User: The target is a DUF3293 domain-containing protein from Comamonas: MIDNTGGPLFMTTLSPELRKAFEETQYHVLNQAPFILQLGQAQAALGALYQQHQTDCSCFITAFNPMGELLDKDENIERHAQLGRALGTAGFAALPAVAQHPANGWPAEPGFLVIGMGRDDAQRWAAQWEQLAVVWTSADMVPQLLETRVPGWMR
The starting minibinder is: MTLEEILRYYKEFDREILERIREGGDDSFDEDDPVYRQAKVVADLLRQYFDEEADEVYDFIRR

Backbone model:
């Protein structure tokens, strides 16, 4: 289906298998006291982090393997460095983090836990960096899968 | 992965990132950049376990 120019945005459609993989993934966040995020499970470590930065939200985003397709290692490294630079230029504090599925053999995906990135910003950054979804967490400290809104022609 | 395995992964990952950026001639990259901060976080955590490996990461940061 071809979307008209400037048409509506759509959520990415995750297969049941891919959604399950996201739900099983562990997001290891490197901080002075490292912690793990997992979808649907409250993580109290975020509370102290939010208080320290005077914010109420965060987002895990990676530049690795856009659209869920394996990319060359050197290209992933370059994308990761570019994402870090863009986050810094935009004024975000970010912690190193890595997404790792415990069993399915998918390579680890380094990324960033971006502090204070609101839900709308998370959608824009996910789309710009061609990610199917990001992990967004509000003040309730329960990570949720935020599926990316993209134009219909990107589906 | 254990924390130690993650830190060792990042040690090699940070080396590869910094070498690639420097070989590409991009010297607009500064110490406040999240990638440089990433390497510092890794080195600080490595200090608790492996002094030599922490020194390696600090050295790459300072190059």
């Amino acid at each position: 289906m071809i979307d008209n120019t400037g048409g509506p945005l759509f959520m990415t459609t995750l297969s049941p298998e891919l959604r399950k993989a996201f739900e099983e993934t562990q997001y290891h966040v490197l901080n002075q006291a490292p912690f793990i995020l997992q979808l649907g499970q409250a993580q109290a470590a975020l509370g102290a982090l939010y208080q320290q930065h005077q914010t109420d939200c965060s987002c895990f985003i990676t530049a690795f393997n856009p659209m869920g397709e394996l990319l060359d290692k050197d290209e992933n490294i370059e994308r990761h460095a570019q994402l870090g630079r863009a986050l810094g230029t935009a004024g975000f504090a970010a912690l190193p983090a890595v997404a790792q599925h415990p069993a399915n053999g998918w390579p680890a995906e380094p990324g960033f836990l971006v502090i204070g990135m609101g839900r709308d910003d998370a959608q824009r950054w996910a789309a710009q960096w061609e990610q199917l979804a990001v992990v967004w967490t509000s003040a309730d400290m329960v990570p949720q899968l935020l599926e990316t809104r993209v134009p219909g022609w990107m589906r | 992965m254990t924390l130690e395995e993650i830190l060792r992964y990042y040690k090699e990952f940070d080396r590869e990132i910094l070498e690639r950026i420097r070989e590409g001639g991009d010297d607009s990259f500064d110490e406040d950049d999240p990638v440089y901060r990433q390497a510092k976080v890794v080195a600080d955590l490595l200090r608790q376990y492996f002094d030599e490996e922490a020194d390696e990461v600090y050295d790459f940061i300072r190059r």
Where do they meet?

Model: Two binder helices cover the target's strands around Pro96, Val98 and Pro110, its Leu30 to Pro34 loop, and its helix from Lys73 to Gly88. Every structure and binding outcome here comes from computation rather than experiment.

User: Is a binder with Val35 to Leu and Gln38 to Asn poorer than the start?

Model: Yes, it is predicted to be far poorer. Originally, Val35 rests against target Ala81 and Gln38 hydrogen-bonds to target His80. The variant has no reliable placement, so contacts cannot explain the drop.

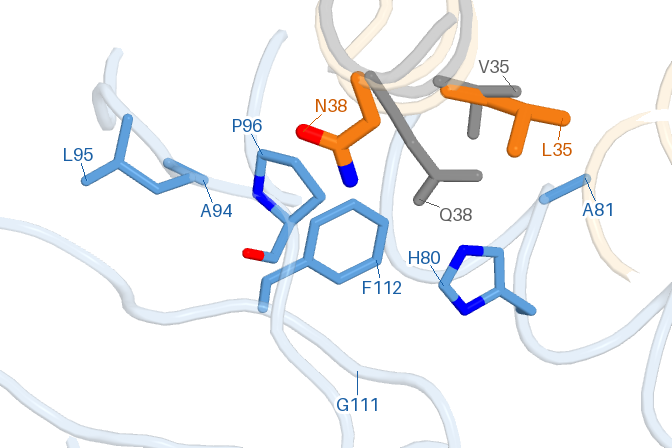
Gln38 to Asn and Val35 to Leu are overlaid on the earlier pose near target His80 and Ala81, with old side chains gray, new ones orange and target residues blue. In every panel, a dashed line is a polar contact in that particular model; the text counts only contacts that most of the models share.

User: Are Phe29 to Leu and Val35 to Ile gain-of-affinity substitutions?

Model: No, together they sharply reduce predicted affinity. The original residues touch target Arg85 and Ala81, respectively; where their replacements sit is uncertain.

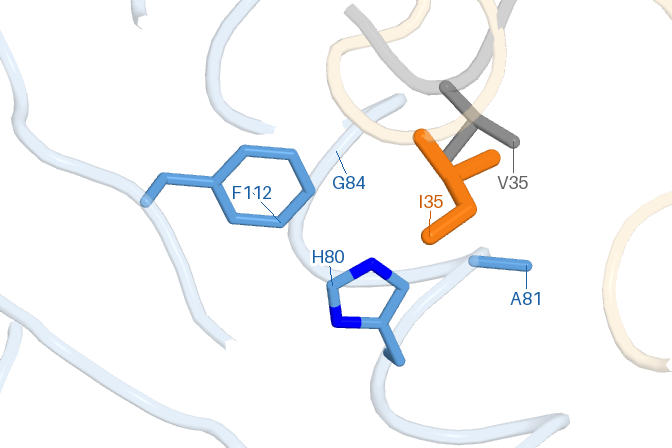
Val35 to Ile is overlaid on the earlier pose near target Ala81 and Gly84.

User: Does Arg20 to His with Phe29 to Thr enhance binding?

Model: No, modelled binding falls steeply, leaving no dependable pose. Binder Arg20 forms a salt bridge with target Asp74, which a shorter, mostly neutral histidine probably cannot keep.

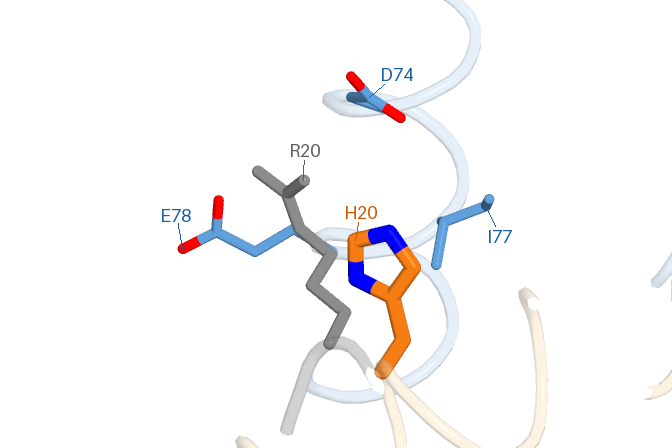
Arg20 to His is overlaid on the earlier pose near target Asp74 and Ile77.

User: What would you anticipate from Ile21 to Leu, Gln38 to Asn and Gln48 to Arg?

Model: A predicted improvement, making this the running best. Position 48, previously free, now hydrogen-bonds to the backbone of target Gln32, and Leu21 grazes target Arg85. Asn38 gives up the bond to target His80 but stays against Pro96. Binder Tyr9 and Tyr10 also gain contacts, so no single substitution earns the credit.

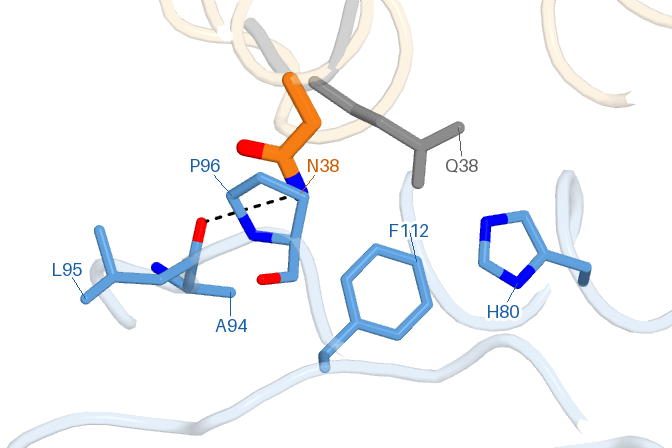
Gln38 to Asn is shown near target His80 and Pro96.

User: Is the design with Val35 to Leu and Tyr36 to Val poorer than the running best?

Model: No, it is predicted to bind better, and both carry forward. The longer Leu35 lies against target Ala81 and Arg85, where valine only brushes Ala81; position 36 makes no lasting contact either way. Leu35 with Asn38 fares badly in the starting sequence, so context appears to matter.

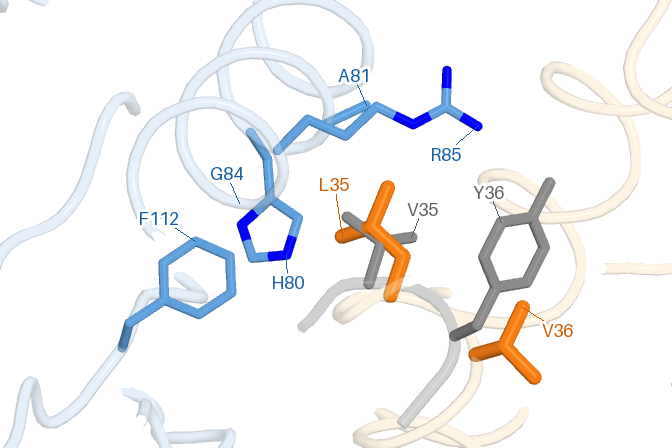
Val35 to Leu and Tyr36 to Val are shown with target Ala81 and Arg85.

User: Do Asn38 to Pro and Arg48 to Gln raise affinity?

Model: No, computed affinity drops greatly. Pro38 still touches target Pro96, but proline may distort the second helix. Position 48 loses its hydrogen bond, and binder Asp26 its salt bridge to target Arg85.

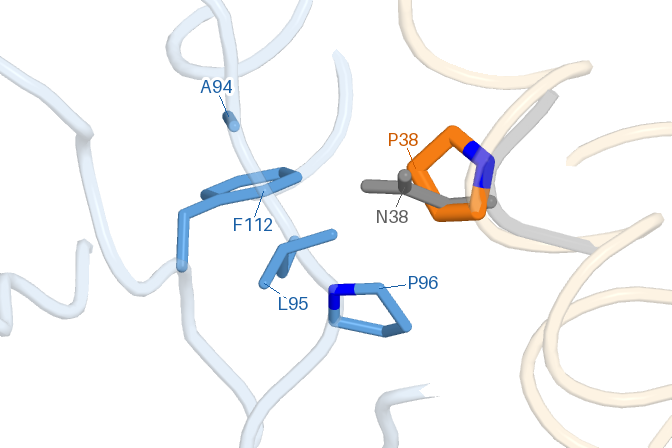
Asn38 to Pro is shown near target Ala94 and Pro96.

User: Do Tyr9 to Ile, Asn38 to Gln and Leu45 to Ile enhance binding?

Model: No, they reduce predicted binding, and the binder shifts. Position 9 lets go of target Ala108 and Pro110. Position 45 moves there from the target's Leu30 loop, while position 38 leaves target Pro96 for that loop.

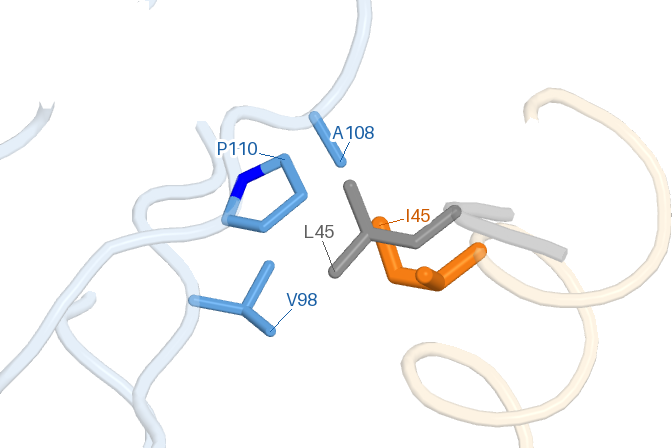
Leu45 to Ile is shown near target Val98, Ala108 and Pro110, with the old binder overlaid on the new pose.

User: What would you expect from Tyr10 to Arg, Asp26 to Ile and Val41 to Met?

Model: A large predicted decline, with no trustworthy pose. Binder Tyr10 covers a nonpolar patch and bonds to the backbone of target Ala97 and Gly111. Arginine probably suits that patch poorly, though removing Asp26's charge or enlarging Val41 beside target Pro96 may contribute.

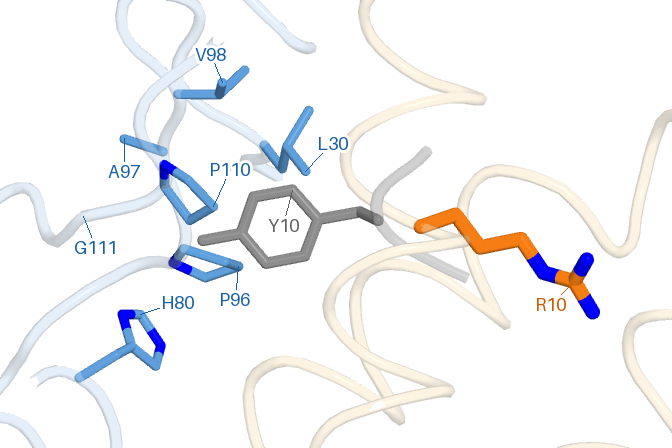
Tyr10 to Arg is overlaid on the earlier pose near target Pro96, Val98 and Pro110.

User: Do Tyr9 to Pro and Ile17 to Asp make a poorer binder?

Model: Yes, far poorer in the prediction, and differently positioned. Position 9 trades target Ala108 and Pro110 for Gln32, and position 17 loses its light touch on the target helix. Both replacements may destabilize the binder's first helix.

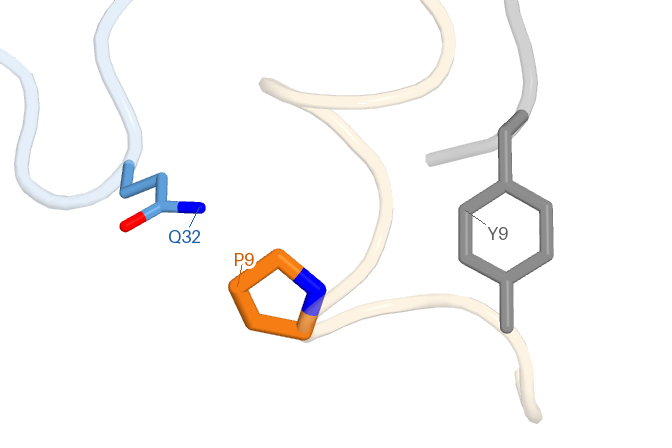
Tyr9 to Pro is shown near target Gln32, with the old binder overlaid on the new pose.

User: Do Arg15 to Met and Glu53 to Pro bring a gain in affinity?

Model: Yes, predicted affinity improves, and both join the running best. Neither position, in the first helix and a loop respectively, has steady target contact before or after, so contacts do not explain the gain.

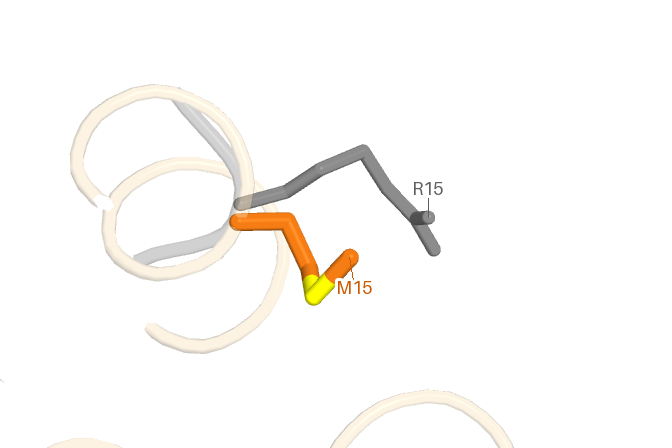
Arg15 to Met is shown with no target residue close enough to draw.

User: Does Leu35 to Arg with Arg48 to Lys enhance binding?

Model: No, modelled binding is much weaker. Both positions lose contact, the binder shifts, and its Glu16 loses a salt bridge to target Lys73. Repulsion between Arg35 and target Arg85 is a plausible contributor.

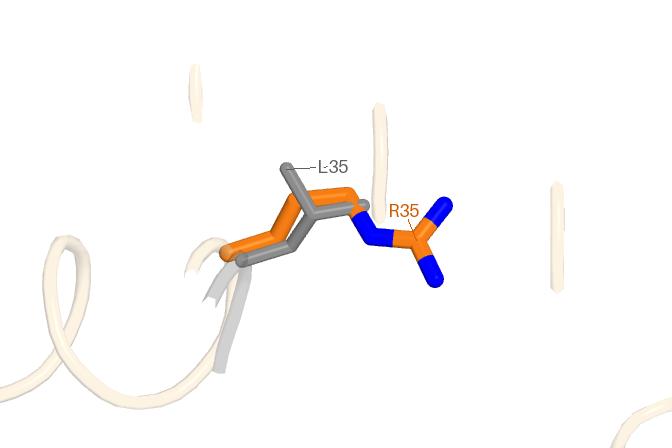
Leu35 to Arg is shown with the old binder overlaid on the new pose and no target residue nearby.

User: What outcome would Asp33 to Trp and Asn38 to Trp have?

Model: A steep predicted decline. Trp33 replaces a salt bridge to target Arg85 with packing. Position 38 loses its backbone bond to target Ala94 and reaches Pro110 and Phe112, while binder Tyr9 and Tyr10 lose contacts, suggesting that the added bulk displaces them.

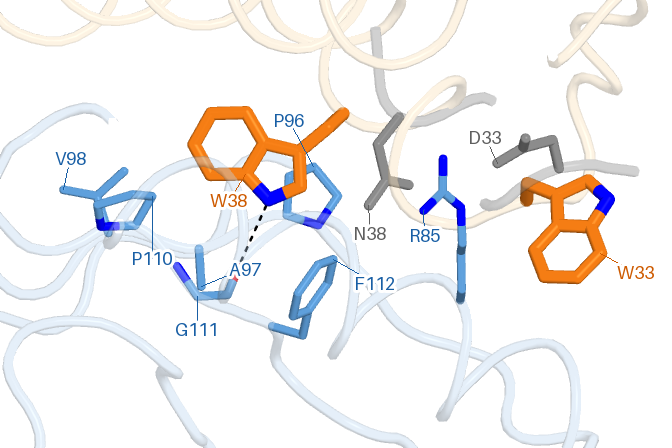
Asn38 to Trp and Asp33 to Trp are shown with target Arg85, Pro96 and Phe112.

User: Is the design with Tyr10 to Ile, Leu21 to Asn and Val42 to Ile poorer?

Model: Yes, it is predicted to be poorer. Ile10 still touches target Val98 and Pro110 but, lacking a hydroxyl, loses tyrosine's hydrogen bonds. Asn21 only skims target Arg85, whose bridge to binder Asp26 disappears. Ile42's added contact with target Leu30 apparently cannot compensate.

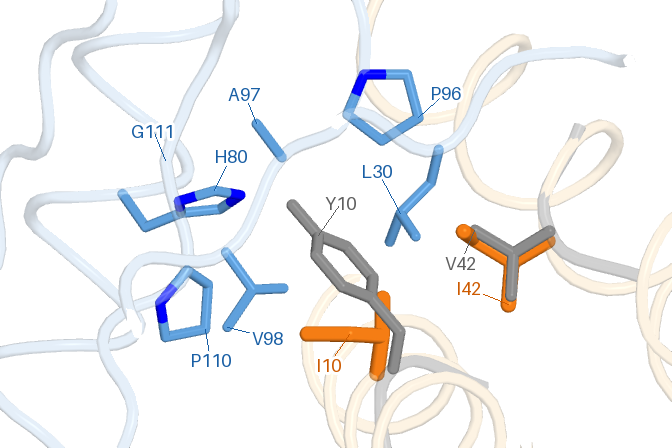
Tyr10 to Ile and Val42 to Ile are shown with target Leu30, Pro96 and Val98.

User: Are Leu3 to Ile and Tyr49 to Met gain-of-affinity substitutions?

Model: No, computed affinity is about unchanged, and neither is kept. Ile3 loosens against target Pro34. Met49 retains contact with that proline but loses a backbone bond to target Gln32, which may therefore be dispensable.

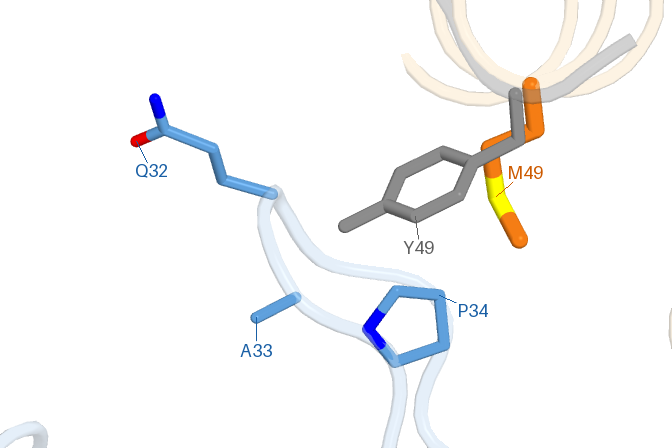
Tyr49 to Met is shown near target Gln32 and Pro34.

User: Does Phe13 to Lys with Leu35 to Pro enhance binding?

Model: No, predicted binding falls sharply, and the pose is unresolved. Binder Phe13 nestles among target Phe64, Ile77, His80 and Pro110. Burying a charge there is probably costly, as is replacing the helical Leu35 with proline.

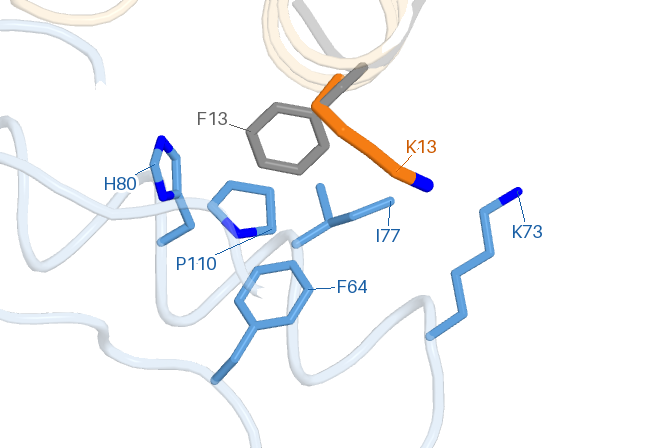
Phe13 to Lys is overlaid on the earlier pose near target Phe64, Ile77 and His80.

User: What would you anticipate from Leu21 to Tyr and Asp26 to Tyr?

Model: A decline in modelled binding. Tyr21 adds a hydrogen bond to target Arg85, but position 26 loses its salt bridge there, suggesting that the charge pairing is worth more.

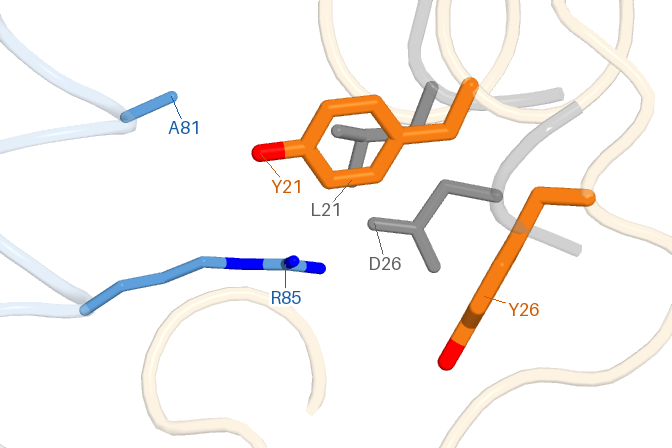
Leu21 to Tyr and Asp26 to Tyr are shown with target Ala81 and Arg85.

User: Do Ile6 to Met, Arg20 to Ile and Asn38 to Trp make a poorer binder?

Model: No, a roughly equivalent one by prediction, so the running best stands. Met6 keeps contact with target His28 and Val98. Trp38 spreads across the target's strands, perhaps offsetting the loss of binder Arg20's salt bridge and Tyr9's packing.

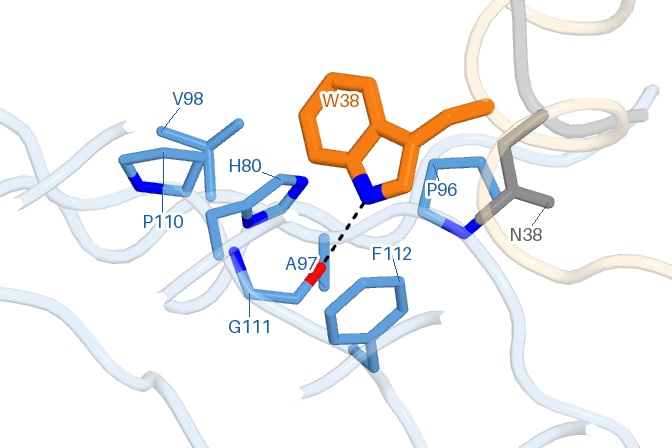
Asn38 to Trp is shown near target His80, Pro96 and Phe112.

User: Do Leu3 to Tyr and Leu35 to Met raise affinity?

Model: No, expected affinity is far lower. Tyr3 stays against target Pro34, Met35 trades target Arg85 for Gly84 and Phe112, and binder Tyr49 loses its hydrogen bond. These modest changes do not readily explain so large a fall.

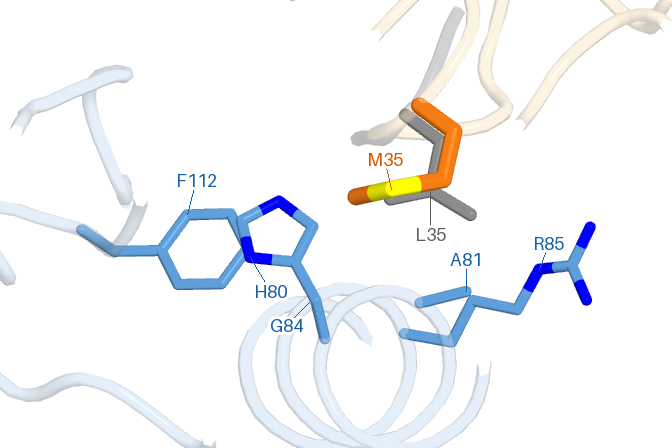
Leu35 to Met is shown near target Ala81, Gly84 and Phe112.

User: Does Leu7 to Arg with Phe13 to Met enhance binding?

Model: No, it greatly reduces predicted binding, and no reliable pose emerges. Arginine puts a charge where leucine meets target Leu30, and methionine may fill the hollow beside target Phe64 less well than a ring.

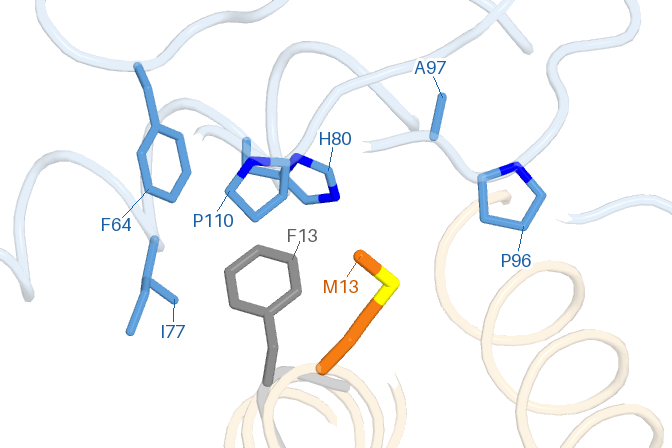
Phe13 to Met is overlaid on the earlier pose near target Phe64, Ile77 and Pro110.

User: Which design is best overall?

Model: The one carrying Arg15 to Met, Ile21 to Leu, Val35 to Leu, Tyr36 to Val, Gln38 to Asn, Gln48 to Arg and Glu53 to Pro. It is predicted to bind far better than the start, with a confidently modelled interface: MTLEEILRYYKEFDMEILERLREGGDDSFDEDDPLVRNAKVVADLLRRYFDEPADEVYDFIRR

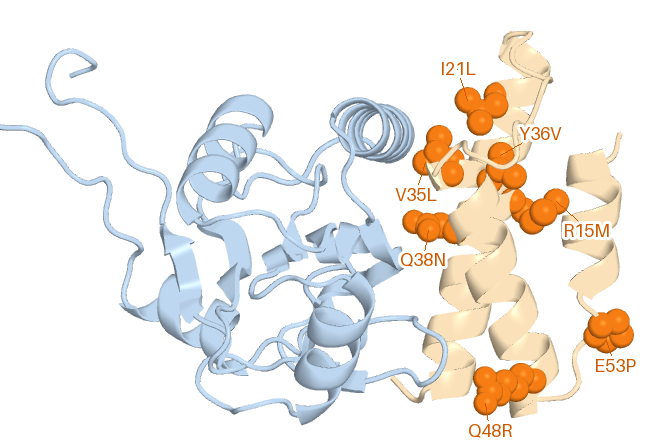
The whole final complex shows the target in pale blue, the binder in pale orange and side chains that differ from the start as orange spheres.

User: What does this target want from a binder?

Model: The predictions favor an aromatic core on the binder's first helix: Tyr9 against target Ala108 and Pro110, Tyr10 bonding to the strand backbone, and Phe13 beside target Phe64. On the second helix, they favor Leu35 against the target helix, Asn38 by target Pro96 and Leu45 on the Leu30 loop. At the rim, they favor complementary charges: binder Glu16 with target Lys73, binder Arg20 with target Asp74, and binder Asp26 and Asp33 with target Arg85.

Because the substitutions come in groups, individual preferences remain inferences. Still, the predictions argue against prolines within the helices, charges at nonpolar contacts, and giving up the acidic partners of target Arg85.